User: The target is a Lewinellaceae phosphohistidine phosphatase, or possibly one domain of it: MKQVYFVRHAKSSWADPNLKDHDRPLNSRGKRDAPDMAARLAKSGLKVDGILTSSAKRTRQTAKVFAEAFGLGKDRILKEKQLYHAGPRTIEKCVRQLPDDWNTVLVFGHNPGYTEVANHLRNDDYIGNVPTCGIVGSELKVKKWSDWEMARAQRSAYYYPKQKK

The starting minibinder is: MDPFDEEDEELIEAFEELKKVYLRRAQRAGVDPQELDDFMEDATQAFLAALMRRARRRRRRRR

Predicted structure:
Amino acid sequence: MKQVYFVRHAKSSWADPNLKDHDRPLNSRGKRDAPDMAARLAKSGLKVDGILTSSAKRTRQTAKVFAEAFGLGKDRILKEKQLYHAGPRTIEKCVRQLPDDWNTVLVFGHNPGYTEVANHLRNDDYIGNVPTCGIVGSELKVKKWSDWEMARAQRSAYYYPKQKK
Amino acid sequence: MDPFDEEDEELIEAFEELKKVYLRRAQRAGVDPQELDDFMEDATQAFLAALMRRARRRRRRRR
Repeated sequence: MKQVYFVRHAKSSWADPNLKDHDRPLNSRGKRDAPDMAARLAKSGLKVDGILTSSAKRTRQTAKVFAEAFGLGKDRILKEKQLYHAGPRTIEKCVRQLPDDWNTVLVFGHNPGYTEVANHLRNDDYIGNVPTCGIVGSELKVKKWSDWEMARAQRSAYYYPKQKK
Repeated sequence: MDPFDEEDEELIEAFEELKKVYLRRAQRAGVDPQELDDFMEDATQAFLAALMRRARRRRRRRR
């Protein structure tokens, strides 16, 4: 069983107009939402083996909060530049390259690609927009990540800020 | 669908400059920082969605 939780980065700051998009950090709301959402996911009893994150500062900051919540060290966090504003095909390619001894992984990235992922997974319920720090869970019975396919994976969970607990 | 062509890259650069100009003017005008963050995020997402649709149309025509 391979599980992937797609996490859109928490809300970012536009306070500095001279920063490149890649370098924009979380804003105060994002710094509040990230630990709240990490705690919600941890309460589900999920065991996380590793983290894959886009190289953008906002995704790395979000991923660090989740890593702390799940007790993951730096050796369990992989950065992948190709996830920066990636579409579904590239996201799938990155997932297929994950270490096979990892069975449950959090993958941090961006919209609109992540909203597309939510609807490309097998599902019964259309999601119009995955908000910042929204979490889309998926599962597929395969032994190797190279056998993972988005169209075959079942959407298993959906969490987002402001959702009633 | 992830590779952007030369015209897409020019649009990305133009949009980056447009965002800078607007952001500086909105800050000078005293736009609420949280509202500004929400607007800029939404605008960037809409722009990227349009570029992705453009890229998908190119792939369909190539086939």

What is the site like?

Model: It is mostly loops. The binder's first helix lies against target W14 to N18, while its second runs from target K11 and W14 past R8, H85 and P112 to E116. All structures and outcomes here come from computation, not experiment.

User: What does Q27K/D38H do to the interaction?

Model: It is predicted to loosen it sharply. In the first helix, K27 preserves glutamine's hydrogen bond to the target A15 backbone. In the second, H38 only grazes target K11, where aspartate forms a salt bridge. Losing that charge pair is the likelier cause.

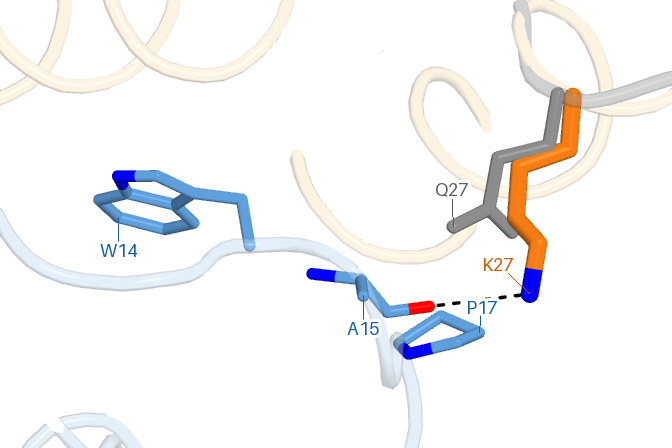
Q27K near target W14, A15 and P17, with the old side chain gray, the new orange and target residues blue. Here and below, any dashes link polar atoms that lie close in one sampled model; some don't hold up in repeat predictions, and the text doesn't count them.

User: Does D38Y/M52K favour binding or disfavour it?

Model: The prediction strongly disfavours it, and the binder cannot be placed reliably. These second-helix substitutions remove the acid facing target K11 and put a charge where methionine covers nonpolar target P112. Either could hurt.

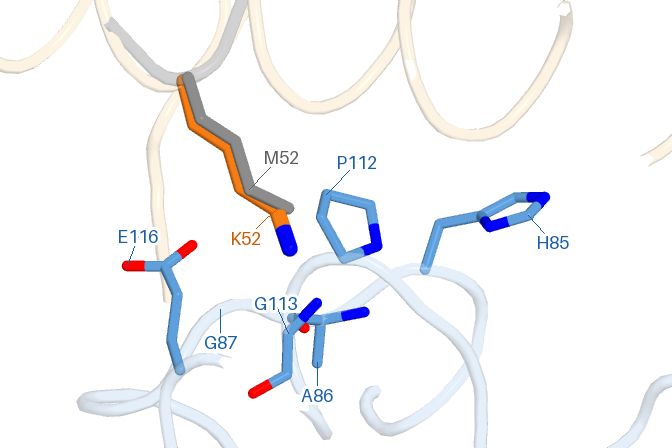
M52K, overlaid on the earlier pose, near target H85, P112 and E116.

User: Would you expect K20M/A49T to help engagement?

Model: No, it should hinder it greatly. First-helix M20 rests against target P17, which lysine only brushes, but second-helix T49 loses alanine's close fit with target P112. A branched side chain may suit that spot poorly.

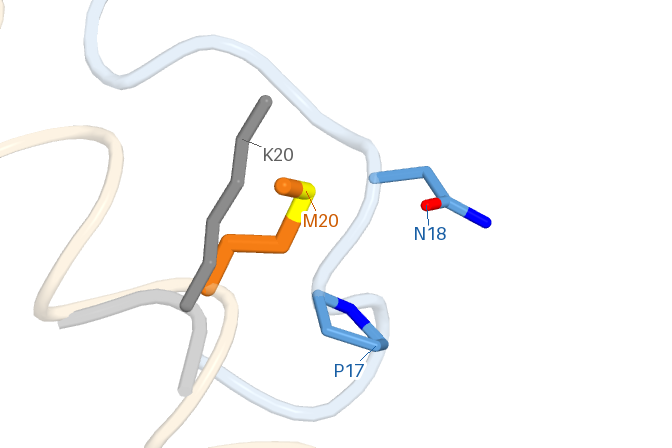
K20M beside target P17 and N18.

User: Is Q34D/M52F a poorer binder than the working design?

Model: Yes, far poorer in the model. Second-helix position 34 trades a glancing contact with target R29 for a salt bridge to target K11, but F52 loses methionine's hold on target P112. The binder shifts, gaining some contacts while its K19, R24 and Q27 lose theirs. Perhaps a rigid ring cannot replace flexible methionine.

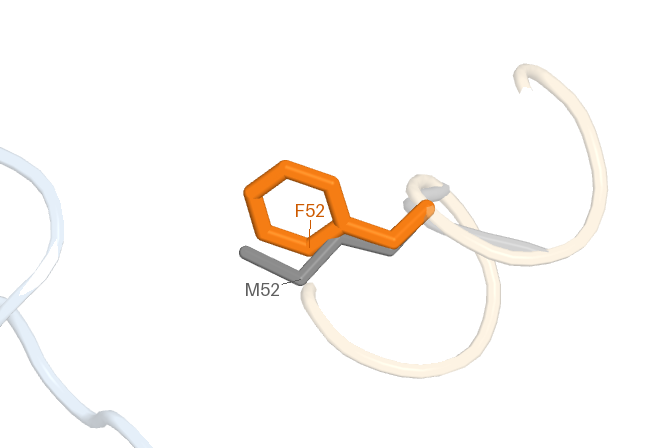
M52F, with the old binder overlaid on the new pose and no target residue close enough to show.

User: Does binding survive Q27N/M40Q intact?

Model: No, predicted binding weakens greatly, leaving the pose uncertain. Shorter N27 may not reach the target A15 backbone, and a polar amide replaces the second-helix methionine lying against target W14.

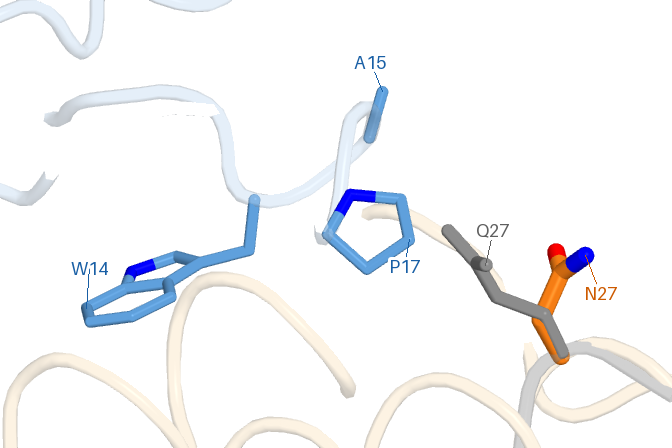
Q27N, overlaid on the earlier pose, near target W14, A15 and P17.

User: What does Q27E/M40I do to the interaction?

Model: It should loosen it severely, and no dependable pose emerges. Glutamate cannot donate glutamine's hydrogen bond to target A15. Isoleucine stays nonpolar, but its branching may fit target W14 badly.

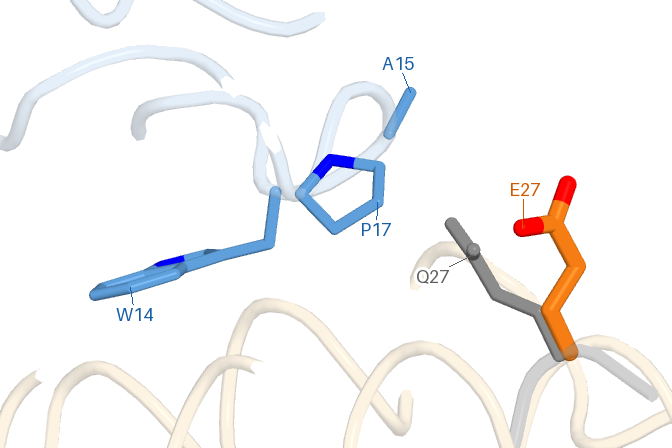
Q27E, overlaid on the earlier pose, near target W14, A15 and P17.

User: Does D37M/R56H favour binding?

Model: It is predicted to disfavour it heavily, with the binder's placement unresolved. In the second helix, D37 nestles against target S13 and W14, hydrogen-bonding to the W14 backbone and target N27, while R56 pairs with target E116. Methionine cannot reproduce those bonds, and histidine is short and mostly neutral.

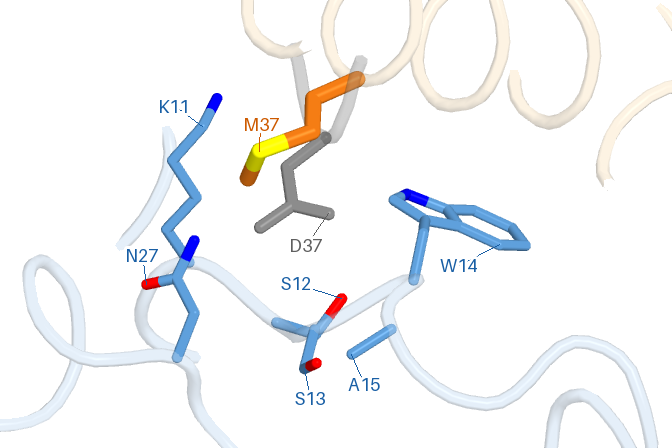
D37M near target S13, W14 and N27.

User: Would you expect T44V/R56W to help?

Model: No, it should plainly hinder engagement. Second-helix V44 sits against target W14, which threonine just skims, and binder E41 gains contact with target T132. But W56 finds no lasting partner, and losing the target E116 salt bridge probably outweighs those gains.

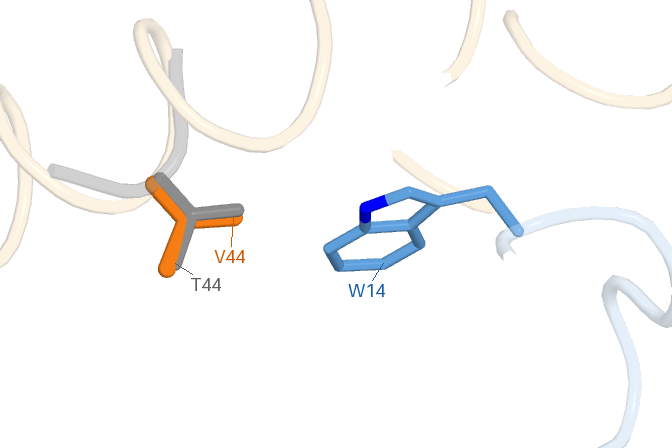
T44V beside target W14.

User: Is Q45R/R56M a poorer binder?

Model: Yes, much poorer by prediction, with no trustworthy pose. Second-helix Q45 hydrogen-bonds to target N111 and N129 and leans on P112. Arginine there would bring positive charge near target R8, while M56 gives up the target E116 salt bridge.

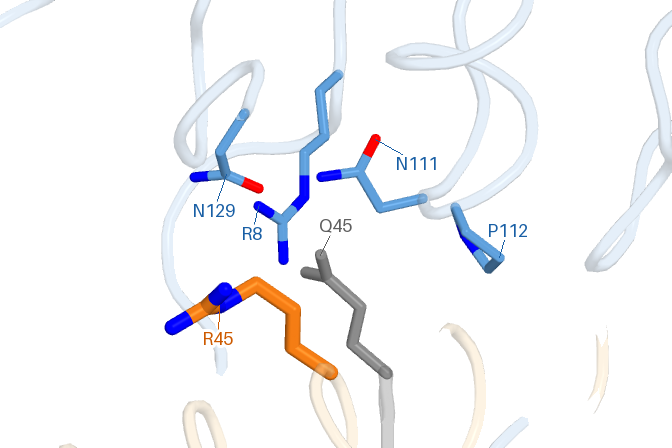
Q45R near target R8, N111, P112 and N129.

User: Does binding survive D37L/Q45M?

Model: No, it is expected to weaken drastically, and the pose is in doubt. Both positions lose their hydrogen-bonding groups, probably leaving target N27, N111 and N129 without binder partners.

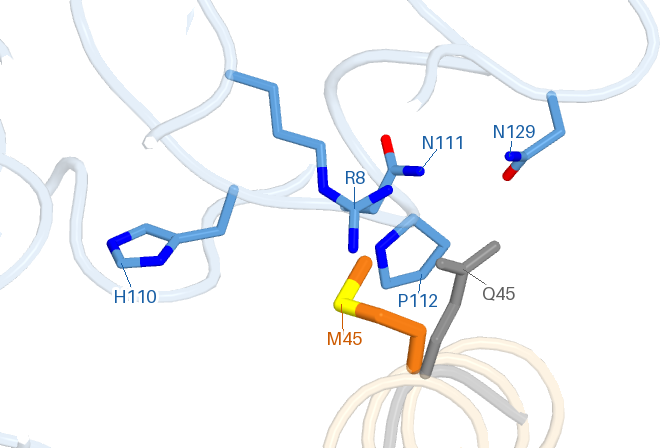
Q45M, overlaid on the earlier pose, near target R8, N111, P112 and N129.

User: What does L23N/R24Y do to the interaction?

Model: It loosens the modelled interaction greatly, and the binder finds no convincing position. In the first helix, L23 covers target W14 and P17, while R24 lies along P17 and hydrogen-bonds to target N18. Asparagine probably covers those rings poorly, and tyrosine may miss the bond.

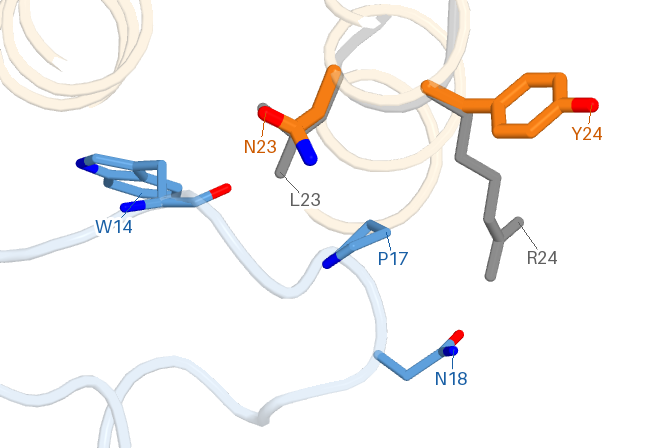
L23N/R24Y, overlaid on the earlier pose, near target W14, P17 and N18.

User: Does P3D/V21E favour binding?

Model: It plainly favours predicted binding, and becomes the working design. Neither original residue holds the target. D3, in the binder's opening loop, forms a salt bridge with target R89, while first-helix E21 stays unengaged. The bridge may help, but neither substitution is tested alone.

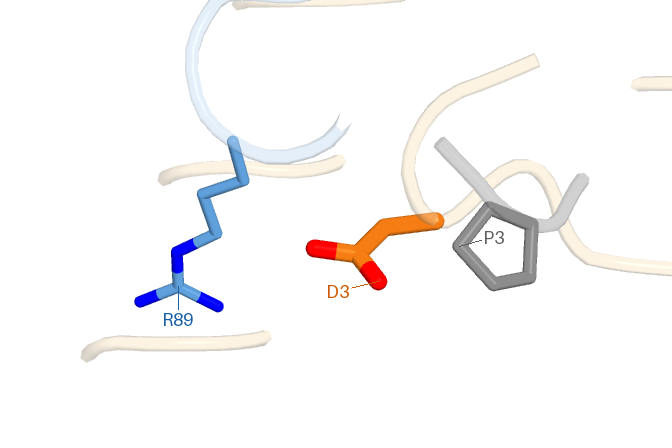
P3D beside target R89.

User: Would you expect M40Y/A49G to help?

Model: No, it should hinder engagement greatly. Y40 still meets target W14, and binder Q27 and P33 gain contacts, but G49 hardly reaches target P112. Removing alanine's methyl group may cost both packing and helix stability.

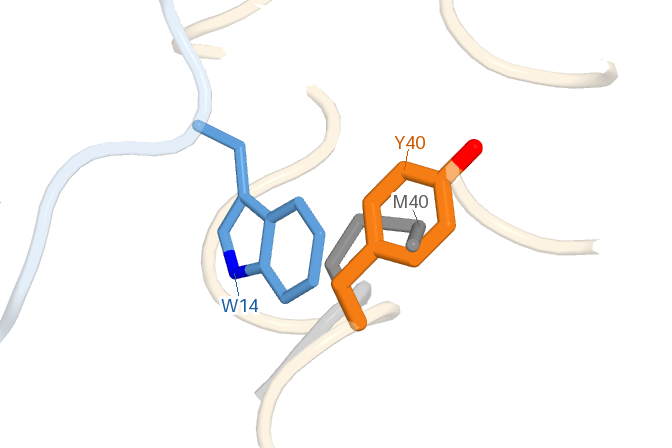
M40Y beside target W14.

User: Is M1I/K19Q a poorer binder than the working design?

Model: No, it is predicted to be about equivalent, and is not kept. First-helix Q19 lies against target W14 as lysine does, while terminal I1 loosens methionine's contact with target H85. The bridge from binder D3 to target R89 disappears too, suggesting it is dispensable.

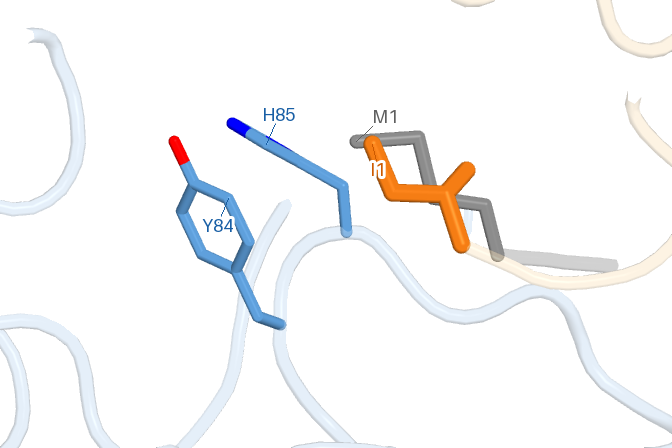
M1I near target Y84 and H85.

User: Does binding survive I12W/T44Q intact?

Model: Yes, predicted binding plainly improves, and both substitutions join the working design. First-helix W12 reaches target D21, which isoleucine does not engage. Q44 turns threonine's faint contact with target W14 into a close one and hydrogen-bonds to D21. Binder E41 gains a salt bridge to target R24, though binder Q45 loses a hydrogen bond to target R8. Longer side chains seem to fill a gap, but their separate contributions are unknown.

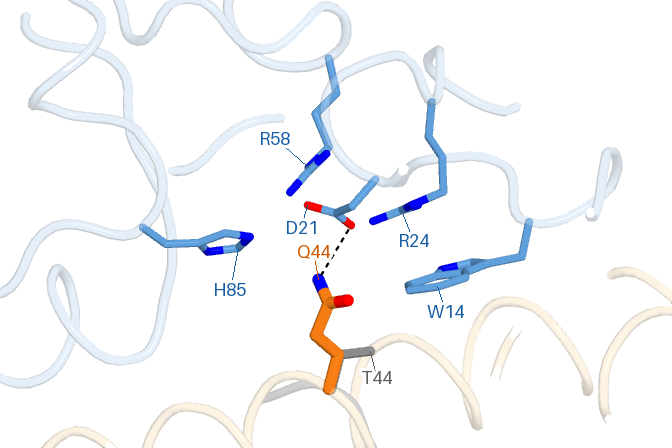
T44Q near target W14, D21, R24, R58 and H85.

User: What does M1L/E16M do to the interaction?

Model: It is predicted to loosen it sharply, with the binder in a different pose. Position 1 leaves target Y84 and H85 and merely brushes W14 and A15. First-helix M16 settles against target D21 and H85, whereas glutamate only grazes D21. These contacts do not clearly explain the loss.

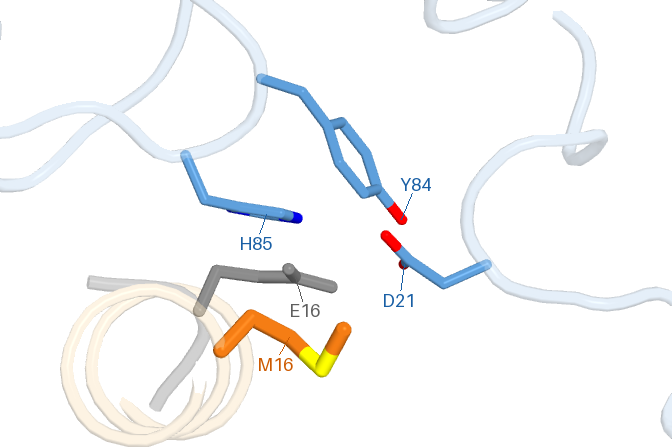
E16M near target D21, Y84 and H85, with the old binder overlaid on the new pose.

User: Which candidate is best overall?

Model: P3D/I12W/V21E/T44Q, which has a confidently modelled interface and better predicted binding than the start: MDDFDEEDEELWEAFEELKKEYLRRAQRAGVDPQELDDFMEDAQQAFLAALMRRARRRRRRRR

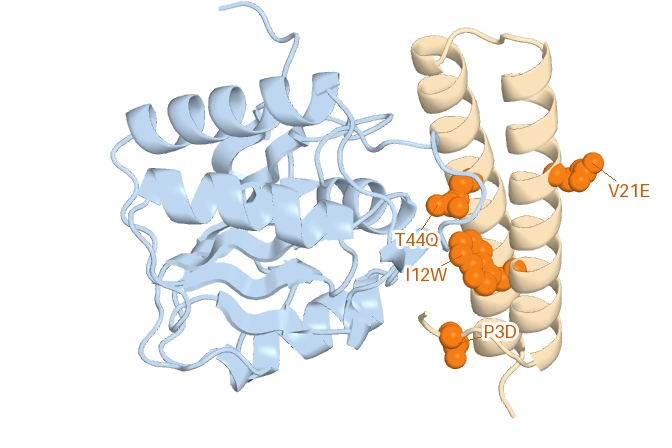
The final complex, with the target pale blue, the binder pale orange and substituted side chains as orange spheres.

User: What does this target want from a binder?

Model: The predictions favour nonpolar cover from binder L23 and M40 over target W14, and from L48, A49 and M52 over target P112. They favour acids at binder 37, 38 and 41, facing target N27, K11, and R8 with R24, respectively, and arginine at 56 for target E116. Binder R24, Q27 and Q45 supply hydrogen bonds, while W12 and Q44 together extend the interface to target D21.

Candidates that strip those charges or hydrogen bonds, or alter alanine 49 or methionine 52, fare worse in the predictions, even when they add contacts elsewhere. Gains come from positions with little previous contact. Because every substitution comes paired, these preferences remain inferences.